Redesigning a minibinder against a MerR family regulator

The target was a MerR family transcriptional regulator from Propionibacteriales.

Target sequence: MLTIGQLADYVGVTRRAIRHYHALGLLPEPERTASGYRSYHAQHVVELHRIKVLTDAGVPLSRVRGLVDAEQEAFREAAAQIDAELRGRIAELEATRESLDRLAVRGEPFLPPQVTRMQQQMRALGVSERTLQMERDAWLLIQVLFPDLVGYWLDTQQAMLNDPVYRDLYLRTDQAFDYPADDPRLEEIAQATVEWMMTHRPPAQGEWTDDALAQQLVAGYRRGYSPGWRRLMERMAELVQASDDRACRDPDDR

Starting binder sequence: MDEYLEELFEKLKKLHETSSTEALAELIKHVANAPDDLFELAFGIYKIFMNAYMYNSFMKNKNQ

Folding the sequences together gives this model.
Amino acid sequence: MLTIGQLADYVGVTRRAIRHYHALGLLPEPERTASGYRSYHAQHVVELHRIKVLTDAGVPLSRVRGLVDAEQEAFREAAAQIDAELRGRIAELEATRESLDRLAVRGEPFLPPQVTRMQQQMRALGVSERTLQMERDAWLLIQVLFPDLVGYWLDTQQAMLNDPVYRDLYLRTDQAFDYPADDPRLEEIAQATVEWMMTHRPPAQGEWTDDALAQQLVAGYRRGYSPGWRRLMERMAELVQASDDRACRDPDDR
Amino acid sequence: MDEYLEELFEKLKKLHETSSTEALAELIKHVANAPDDLFELAFGIYKIFMNAYMYNSFMKNKNQ
């Protein structure tokens, strides 16, 4: 005759589990001693062991009642179902391992592979590491704010960089990062860039959609400063505005 | 959140929707006036957007 504690120790379950099985009707209530303690015998050990075997195998406690005395075929079906669930979890974990391995191999784990490939091509063209890092940061932000536009915008950047005229302007702009604000080459780059832009300016392109929640995520960004690039943008803005003023002031230049 | 970046995206949107020389000048000026700690990010976003903005017209002109 066994106490609840001795039964728990022999079978390898907790006393709380045994009480729970009594409450569910999975284990028959034992007789009580004269002192009121539960008194267990060999049949309780056998029945509790069967419950433990099923629960250790992952059978939900709600299904144990229908299986504890099941014939061999019902056991095989339950085991096959549990094995299928375990195989599903293994496949998910293997997919996770494969995803991490691909991220670790790429060298730029936070960017789409297309961006990484374009960055390698741009490096081969002589684009500075400063410009490459700036564009990686811009792509990370675009990926958060406009995830549906990344593919299209990436394709357009690749297509534009295949054009020798645009590529030359891009590389000259990259080099201008190191120019002092009074460098005369900044004016040359600004004029060429504005001429190119005015020649290629598209019609209105329809409604813009954005993700307003993503706008709230951009706090705390910090990067360096280029006097050359800032002056370049200042001159480009002035040249675009002067093009409007000349058109308005001289109607015969239509 | 930084109002500068919100205004940057509004100017990108305005240029996309109108394609006016005024919207273009306003965008470029806004980038030129970026705070020093945001300038490189603003310039990078501007460059990437401008490629997308110019692309269809660029491809049409090249095919003619």
């Amino acid at each position: 005759m066994l106490t609840i504690g001795q039964l728990a120790d022999y079978v390898g379950v907790t006393r709380r589990a045994i009480r729970h099985y009594h409450a569910l009707g999975l284990l028959p209530e034992p007789e009580r001693t004269a002192s009121g303690y539960r008194s267990y015998h060999a049949q309780h050990v056998v029945e509790l062991h069967r419950i433990k075997v099923l629960t250790d195998a992952g059978v939900p406690l709600s299904r144990v009642r229908g299986l504890v005395d099941a014939e061999q075929e019902a056991f095989r079906e339950a085991a096959a179902q549990i094995d299928a669930e375990l195989r599903g979890r293994i496949a998910e974990l293997e997919a996770t391992r494969e995803s991490l391995d691909r991220l670790a191999v790429r060298g730029e784990p936070f960017l789409p592979p297309q961006v990484t490939r374009m960055q390698q091509q741009m490096r081969a063209l002589g684009v500075s590491e400063r410009t490459l890092q700036m564009e990686r940061d811009a792509w990370l932000l675009i990926q958060v704010l406009f995830p549906d536009l990344v593919g299209y915008w990436l394709d357009t950047q690749q297509a534009m960089l295949n054009d020798p005229v645009y590529r030359d302007l891009y590389l000259r702009t990259d080099q201008a990062f190191d120019y002092p604000a009074d460098d005369p080459r900044l004016e040359e780059i600004a004029q060429a860039t504005v001429e190119w832009m005015m020649t290629h300016r598209p019609p209105a392109q329809g409604e813009w959609t954005d993700d307003a929640l993503a706008q709230q995520l951009v706090a705390g960004y910090r990067r360096g400063y280029s006097p050359g690039w800032r002056r370049l943008m200042e001159r480009m803005a002035e040249l675009v505005q002067a093009s409007d003023d000349r058109a308005c002031r001289d109607p015969d230049d239509r | 959140m930084d109002e500068y970046l919100e205004e940057l995206f509004e100017k990108l949107k305005k240029l996309h929707e109108t394609s006016s020389t005024e919207a273009l000048a306003e965008l470029i000026k806004h980038v030129a006036n970026a705070p020093d700690d945001l300038f490189e990010l603003a310039f990078g976003i501007y460059k990437i957007f401008m490629n997308a903005y110019m692309y269809n017209s660029f491809m049409k002109n090249k095919n003619q």

Nothing here was measured; all structures and outcomes are computed predictions.

The first candidate, L5->M/E40->H, was predicted to leave binding unchanged. In binder helix 1, L5 had grazed target V218, whereas methionine lay against L217. In helix 3, histidine gave up the salt bridge from E40 to target R223 and met F177 and W229. New packing may have offset the lost charge pair. The starting design remained the running best.

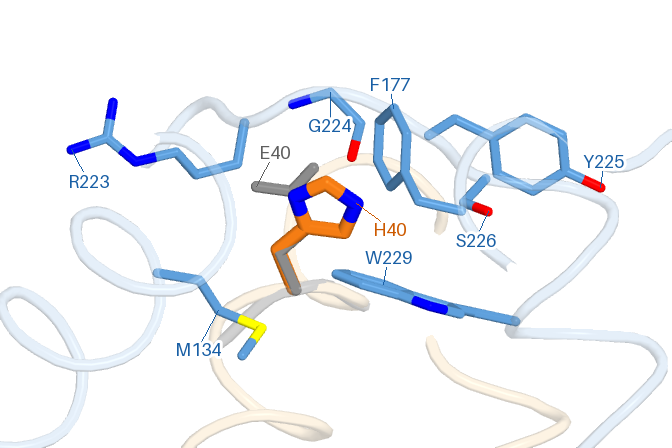
E40->H beside target F177, R223 and W229, with the old side chain gray, the new one orange and target residues blue. Dashes in these pictures mark polar contacts in a single prediction; a bond that most other predictions lack is treated as absent in the text.

K47->R, in helix 3, had a neutral predicted effect and was not kept. Arginine preserved the contact with target Y170 but, despite carrying the same charge, did not reproduce lysine's salt bridge to E135.

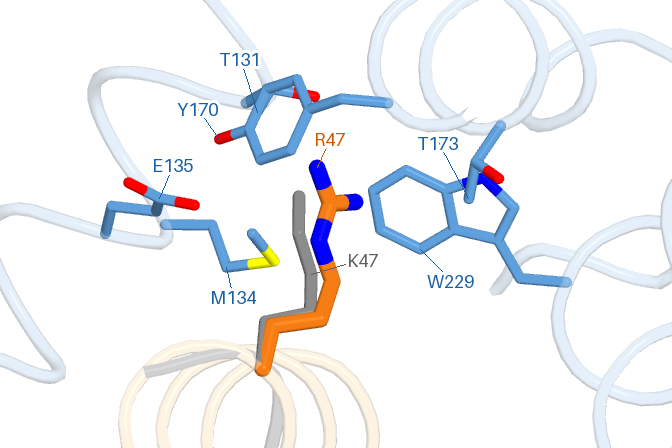
K47->R with target E135 and Y170.

H16->Y, in helix 1, was expected neither to help nor to hurt, and was set aside. Tyrosine lost a hydrogen bond to the backbone of target G206 but still rested against Q205 and W208. The main-chain hydrogen bond to Q205, which uses no side-chain atoms, survived.

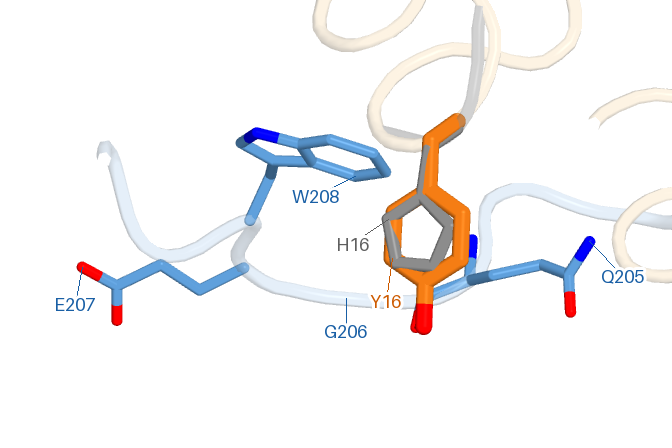
H16->Y with target Q205, G206 and W208.

F39->D, in helix 3, was predicted to weaken binding and was rejected. The phenyl ring had lain against target W229 and R230; aspartate offered only a salt bridge to R230. A charge pair must pay for shedding water, and this one probably could not make up for the broad nonpolar contact.

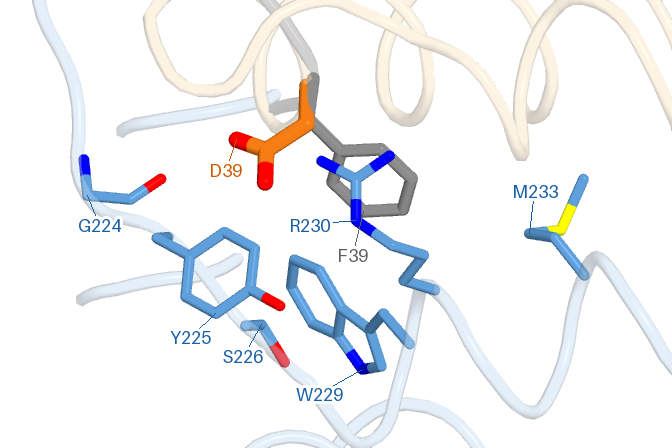
F39->D with target W229, R230 and M233.

I28->V, in helix 2, made no appreciable difference to predicted binding, so isoleucine stayed. Although one carbon smaller, valine reached the same nonpolar target patch of M233, M236 and A237.

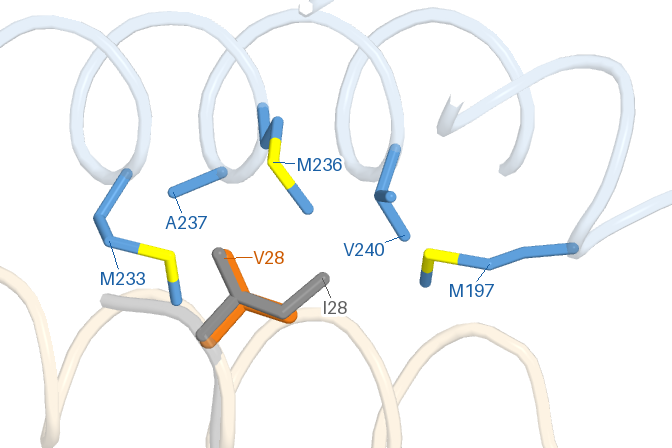
I28->V with target M233, M236 and A237.

S19->F was predicted to destabilize the complex and was discarded. In the loop between binder helices 1 and 2, serine had touched target P203 and formed hydrogen bonds with R201 and the backbone of P202. Phenylalanine could not be placed reliably, so its contacts are unknown. A bulky ring without a hydroxyl may suit this close approach poorly.

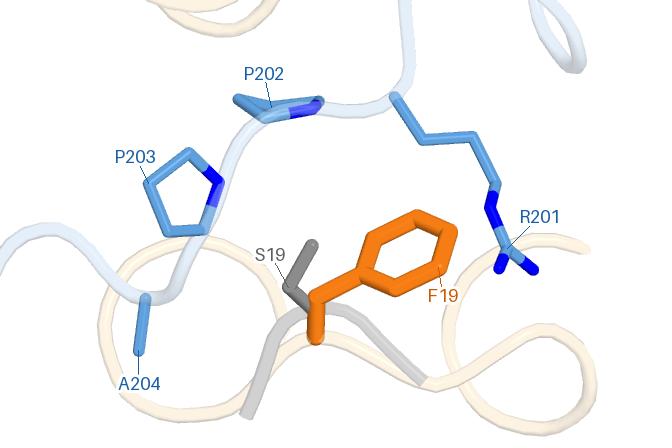
S19->F with target R201, P202 and P203.

For K13->M, in helix 1, the predicted effect was neutral, and the running best stood. Lysine had leaned on target W208, while methionine found no lasting partner. Binder T21 also lost its hydrogen bond to target D244, suggesting that neither interaction was essential.

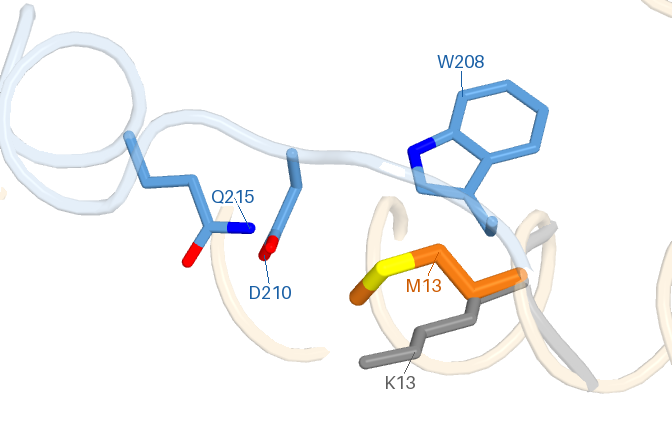
K13->M with target W208, D210 and Q215.

K62->E, near the end of helix 3, left predicted binding about the same and was not adopted. Reversing the charge removed a salt bridge to target D163 and supplied no stable replacement. Charge pairs near flexible chain ends often contribute little, as may have been true here.

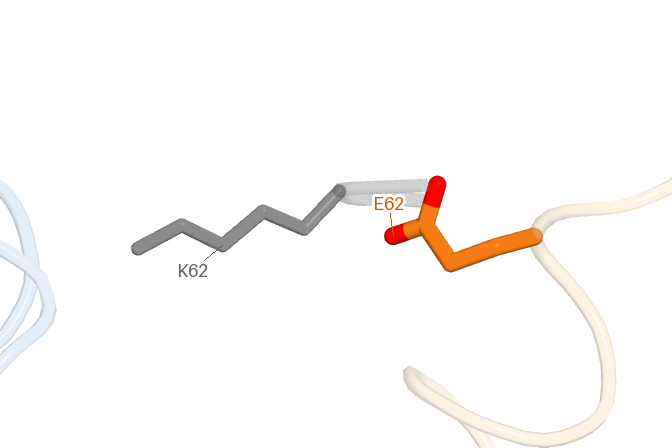
K62->E, with the old binder laid onto the new pose and no target residue near enough to draw.

E17->Y/Y53->S was expected to hurt and was dropped. In helix 1, E17 had contacted target E207 and W208 and hydrogen-bonded to the W208 backbone; tyrosine only brushed that loop. In helix 3, Y53 had lain against target R201 and P202 with a main-chain hydrogen bond to Q205, and serine retained only P202. Both changes thinned the contact with one target loop, so either could have been responsible.

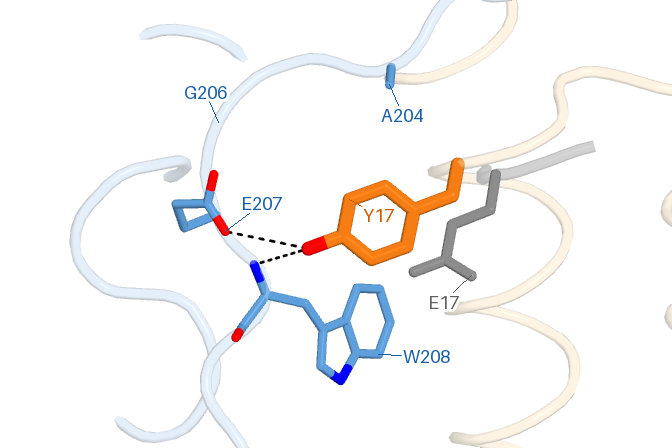
E17->Y with target A204, G206, E207 and W208.

M54->V, in helix 3, was predicted neither to stabilize nor to destabilize the complex, and methionine was retained. Valine still met target W196 and H200, exchanging M197 and R201 for M160. The site apparently accepted nonpolar side chains of different shapes.

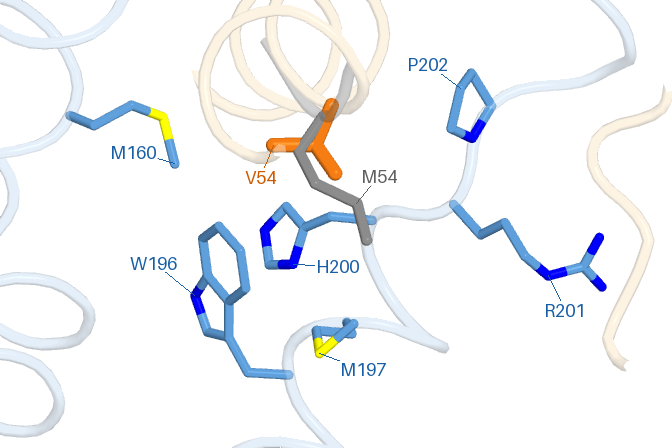
M54->V with target M160, W196, M197 and H200.

N51->P, in helix 3, was predicted to strengthen binding and became the running best. Proline gave up asparagine's hydrogen bond to target Y166, kept Q157 and M160, and added T156. Nearby, binder K47, I48 and A52 gained contacts with target M134, E135 and Y152, respectively. Proline usually disrupts helices because it lacks a backbone amide hydrogen, but here its compact ring may have favored a local shape that fitted the target more closely.

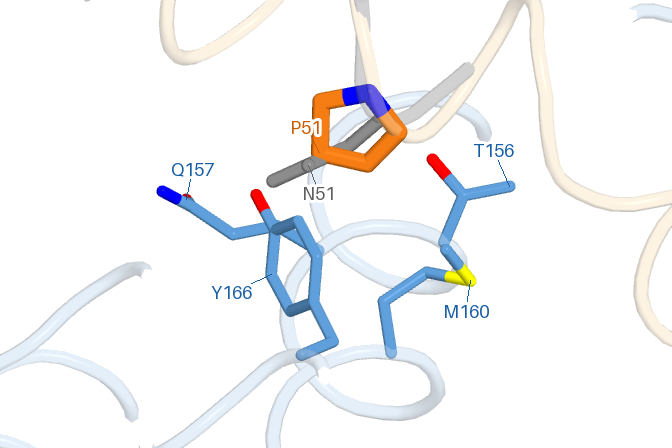
N51->P with target T156, Q157, M160 and Y166.

K47->R, now made alongside P51, had a positive predicted effect and was carried forward. This time arginine held both the salt bridge to target E135 and the contact with Y170, though it lost lysine's contact with M134. With no new partner, the contacts do not explain the gain. The contrast with the earlier candidate suggests that a change can depend on a neighbor one helical turn away.

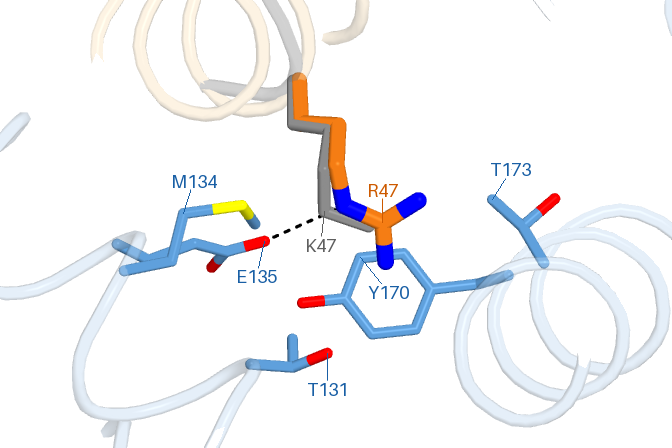
K47->R with target M134, E135 and Y170.

L41->Y, in helix 3, was expected to make little difference and was not kept. Leucine had rested against target D137 and L141, whereas the larger tyrosine only skimmed D137. The leucine contacts therefore seemed dispensable.

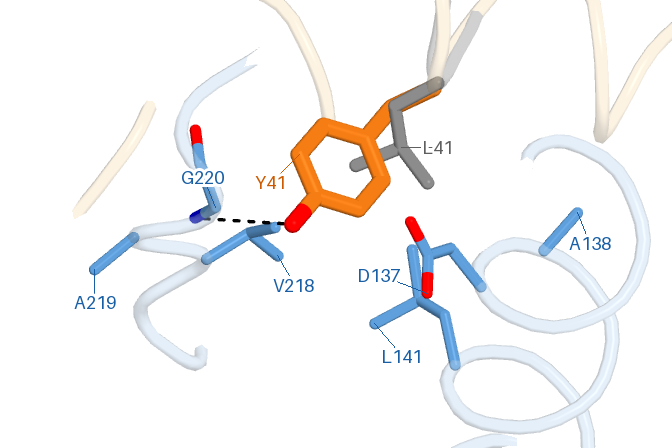
L41->Y with target D137, A138 and L141.

The predicted effect of A34->W/A52->L was negative, and both alanines stayed. In the loop before helix 3, tryptophan merely preserved the main-chain hydrogen bond to target R230. Within that helix, leucine still touched target Y152 and W153, but its main-chain hydrogen bond moved from T156 to Y152. Farther away, binder F9 lost target I142, L145 and F146. Added bulk may have shifted the binder, although neither change was tested alone.

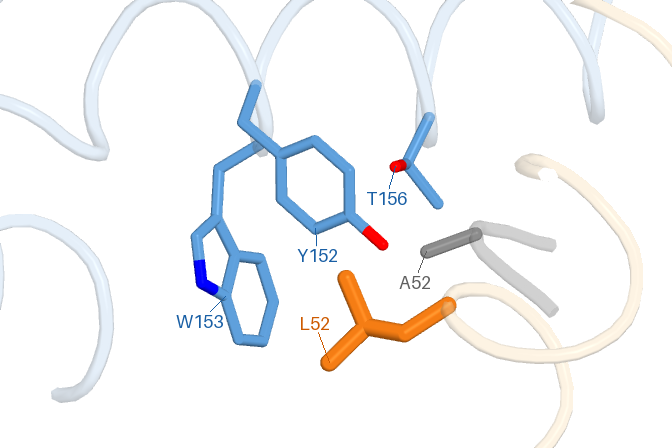
A52->L with target Y152, W153 and T156.

L41->Q/N56->P, both in helix 3, was predicted to stabilize the complex and became the running best. Glutamine replaced leucine's packing against target D137 and L141 with glancing contacts to L141, V218, A219 and Y221. Proline settled against target Q205, which asparagine had hardly reached. Binder I45 also moved from target A138 to L141, and binder M1 and E40 gained target Q215 and M134, respectively. The helix may have seated better, but the benefit cannot be assigned to either change alone.

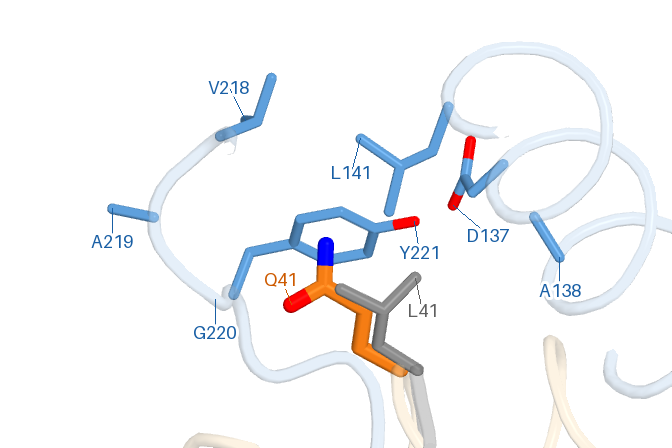
L41->Q with target D137, L141, V218 and Y221.

N33->D/F58->M left predicted binding much as it was and was passed over. At the end of helix 2, aspartate, like asparagine, made only marginal contact with target R230, forming no salt bridge despite the opposite charge. In helix 3, methionine kept the ring's contact with target M160 and traded D163 for W196 and H200, apparently an even exchange.

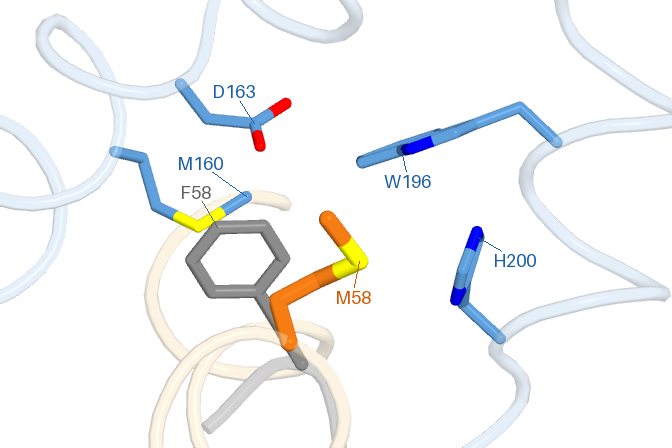
F58->M with target M160, D163, W196 and H200.

R47->E was predicted neither to strengthen nor to weaken binding, so arginine remained. Glutamate lost the salt bridge to target E135 and the contact with Y170, and only grazed R223. The contacts do not explain this tolerance, which argues against crediting arginine's earlier gain to the salt bridge alone. Binder F9 again lost target I142, L145 and F146, so that loss was probably not enough to explain the A34->W/A52->L result.

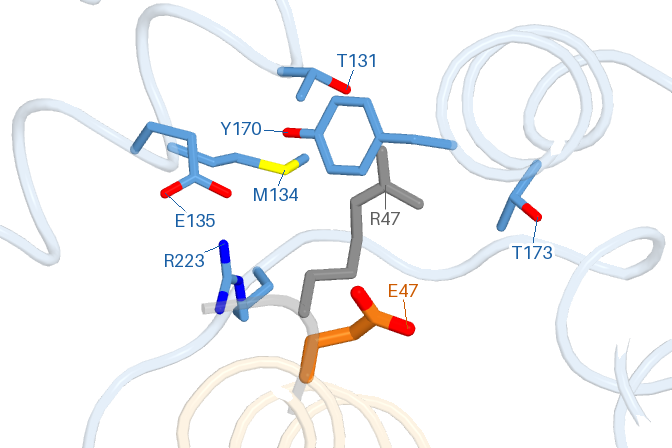
R47->E with target E135, Y170 and R223.

E17->R, in helix 1, had a neutral predicted effect and was not adopted. Arginine surrendered glutamate's packing and hydrogen bond with target W208, but touched G206 and formed a salt bridge with E207. Unlike the earlier tyrosine, it stayed engaged with this loop, which may have balanced the loss.

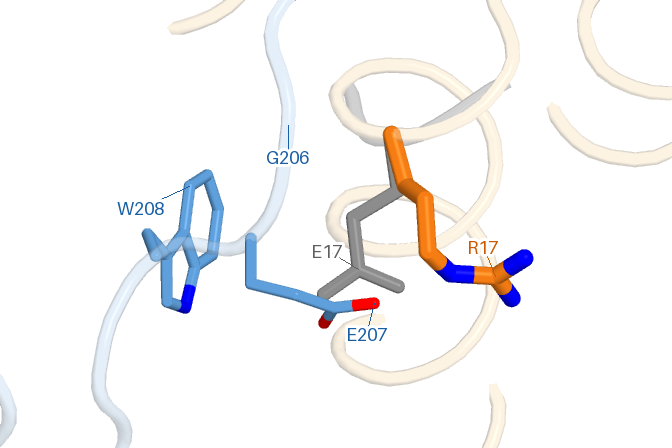
E17->R with target G206, E207 and W208.

The best design overall carried L41->Q/K47->R/N51->P/N56->P, all in helix 3. Together these changes were predicted to strengthen binding greatly over the start, and the interface was modelled with confidence.

Final binder sequence: MDEYLEELFEKLKKLHETSSTEALAELIKHVANAPDDLFEQAFGIYRIFMPAYMYPSFMKNKNQ

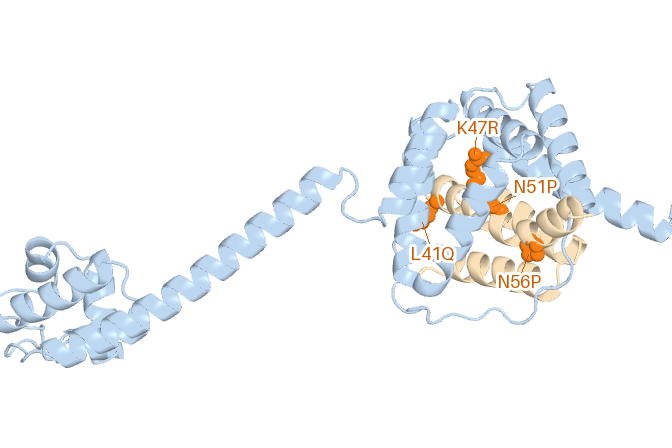
The final complex, with the target pale blue, the binder pale orange and the changed side chains as orange spheres.

The predictions favor a binder with a broad nonpolar face. In the final model, binder L24, I28 and V31 covered the target patch formed by M197, M233, M236 and V240, while binder F39 and F43 met target W229, and binder I48 and F49 met target W153. Position 39 appeared to prefer a large nonpolar side chain, whereas valine sufficed at 28 and 54 and methionine at 58. Binder H16, E17, S19 and Y53 held the target loop from R201 to W208 through packing and backbone hydrogen bonds.

The predictions also favor proline at binder position 51, arginine at 47 in its company, and Q41 together with P56. They disfavor aspartate at 39, a bulky ring in place of the small, polar S19, and the pairs E17->Y/Y53->S and A34->W/A52->L. Salt bridges from binder positions 40, 47 and 62 could each be lost at little predicted cost, suggesting that this target rewards close fit and preserved loop hydrogen bonds more than charge pairing.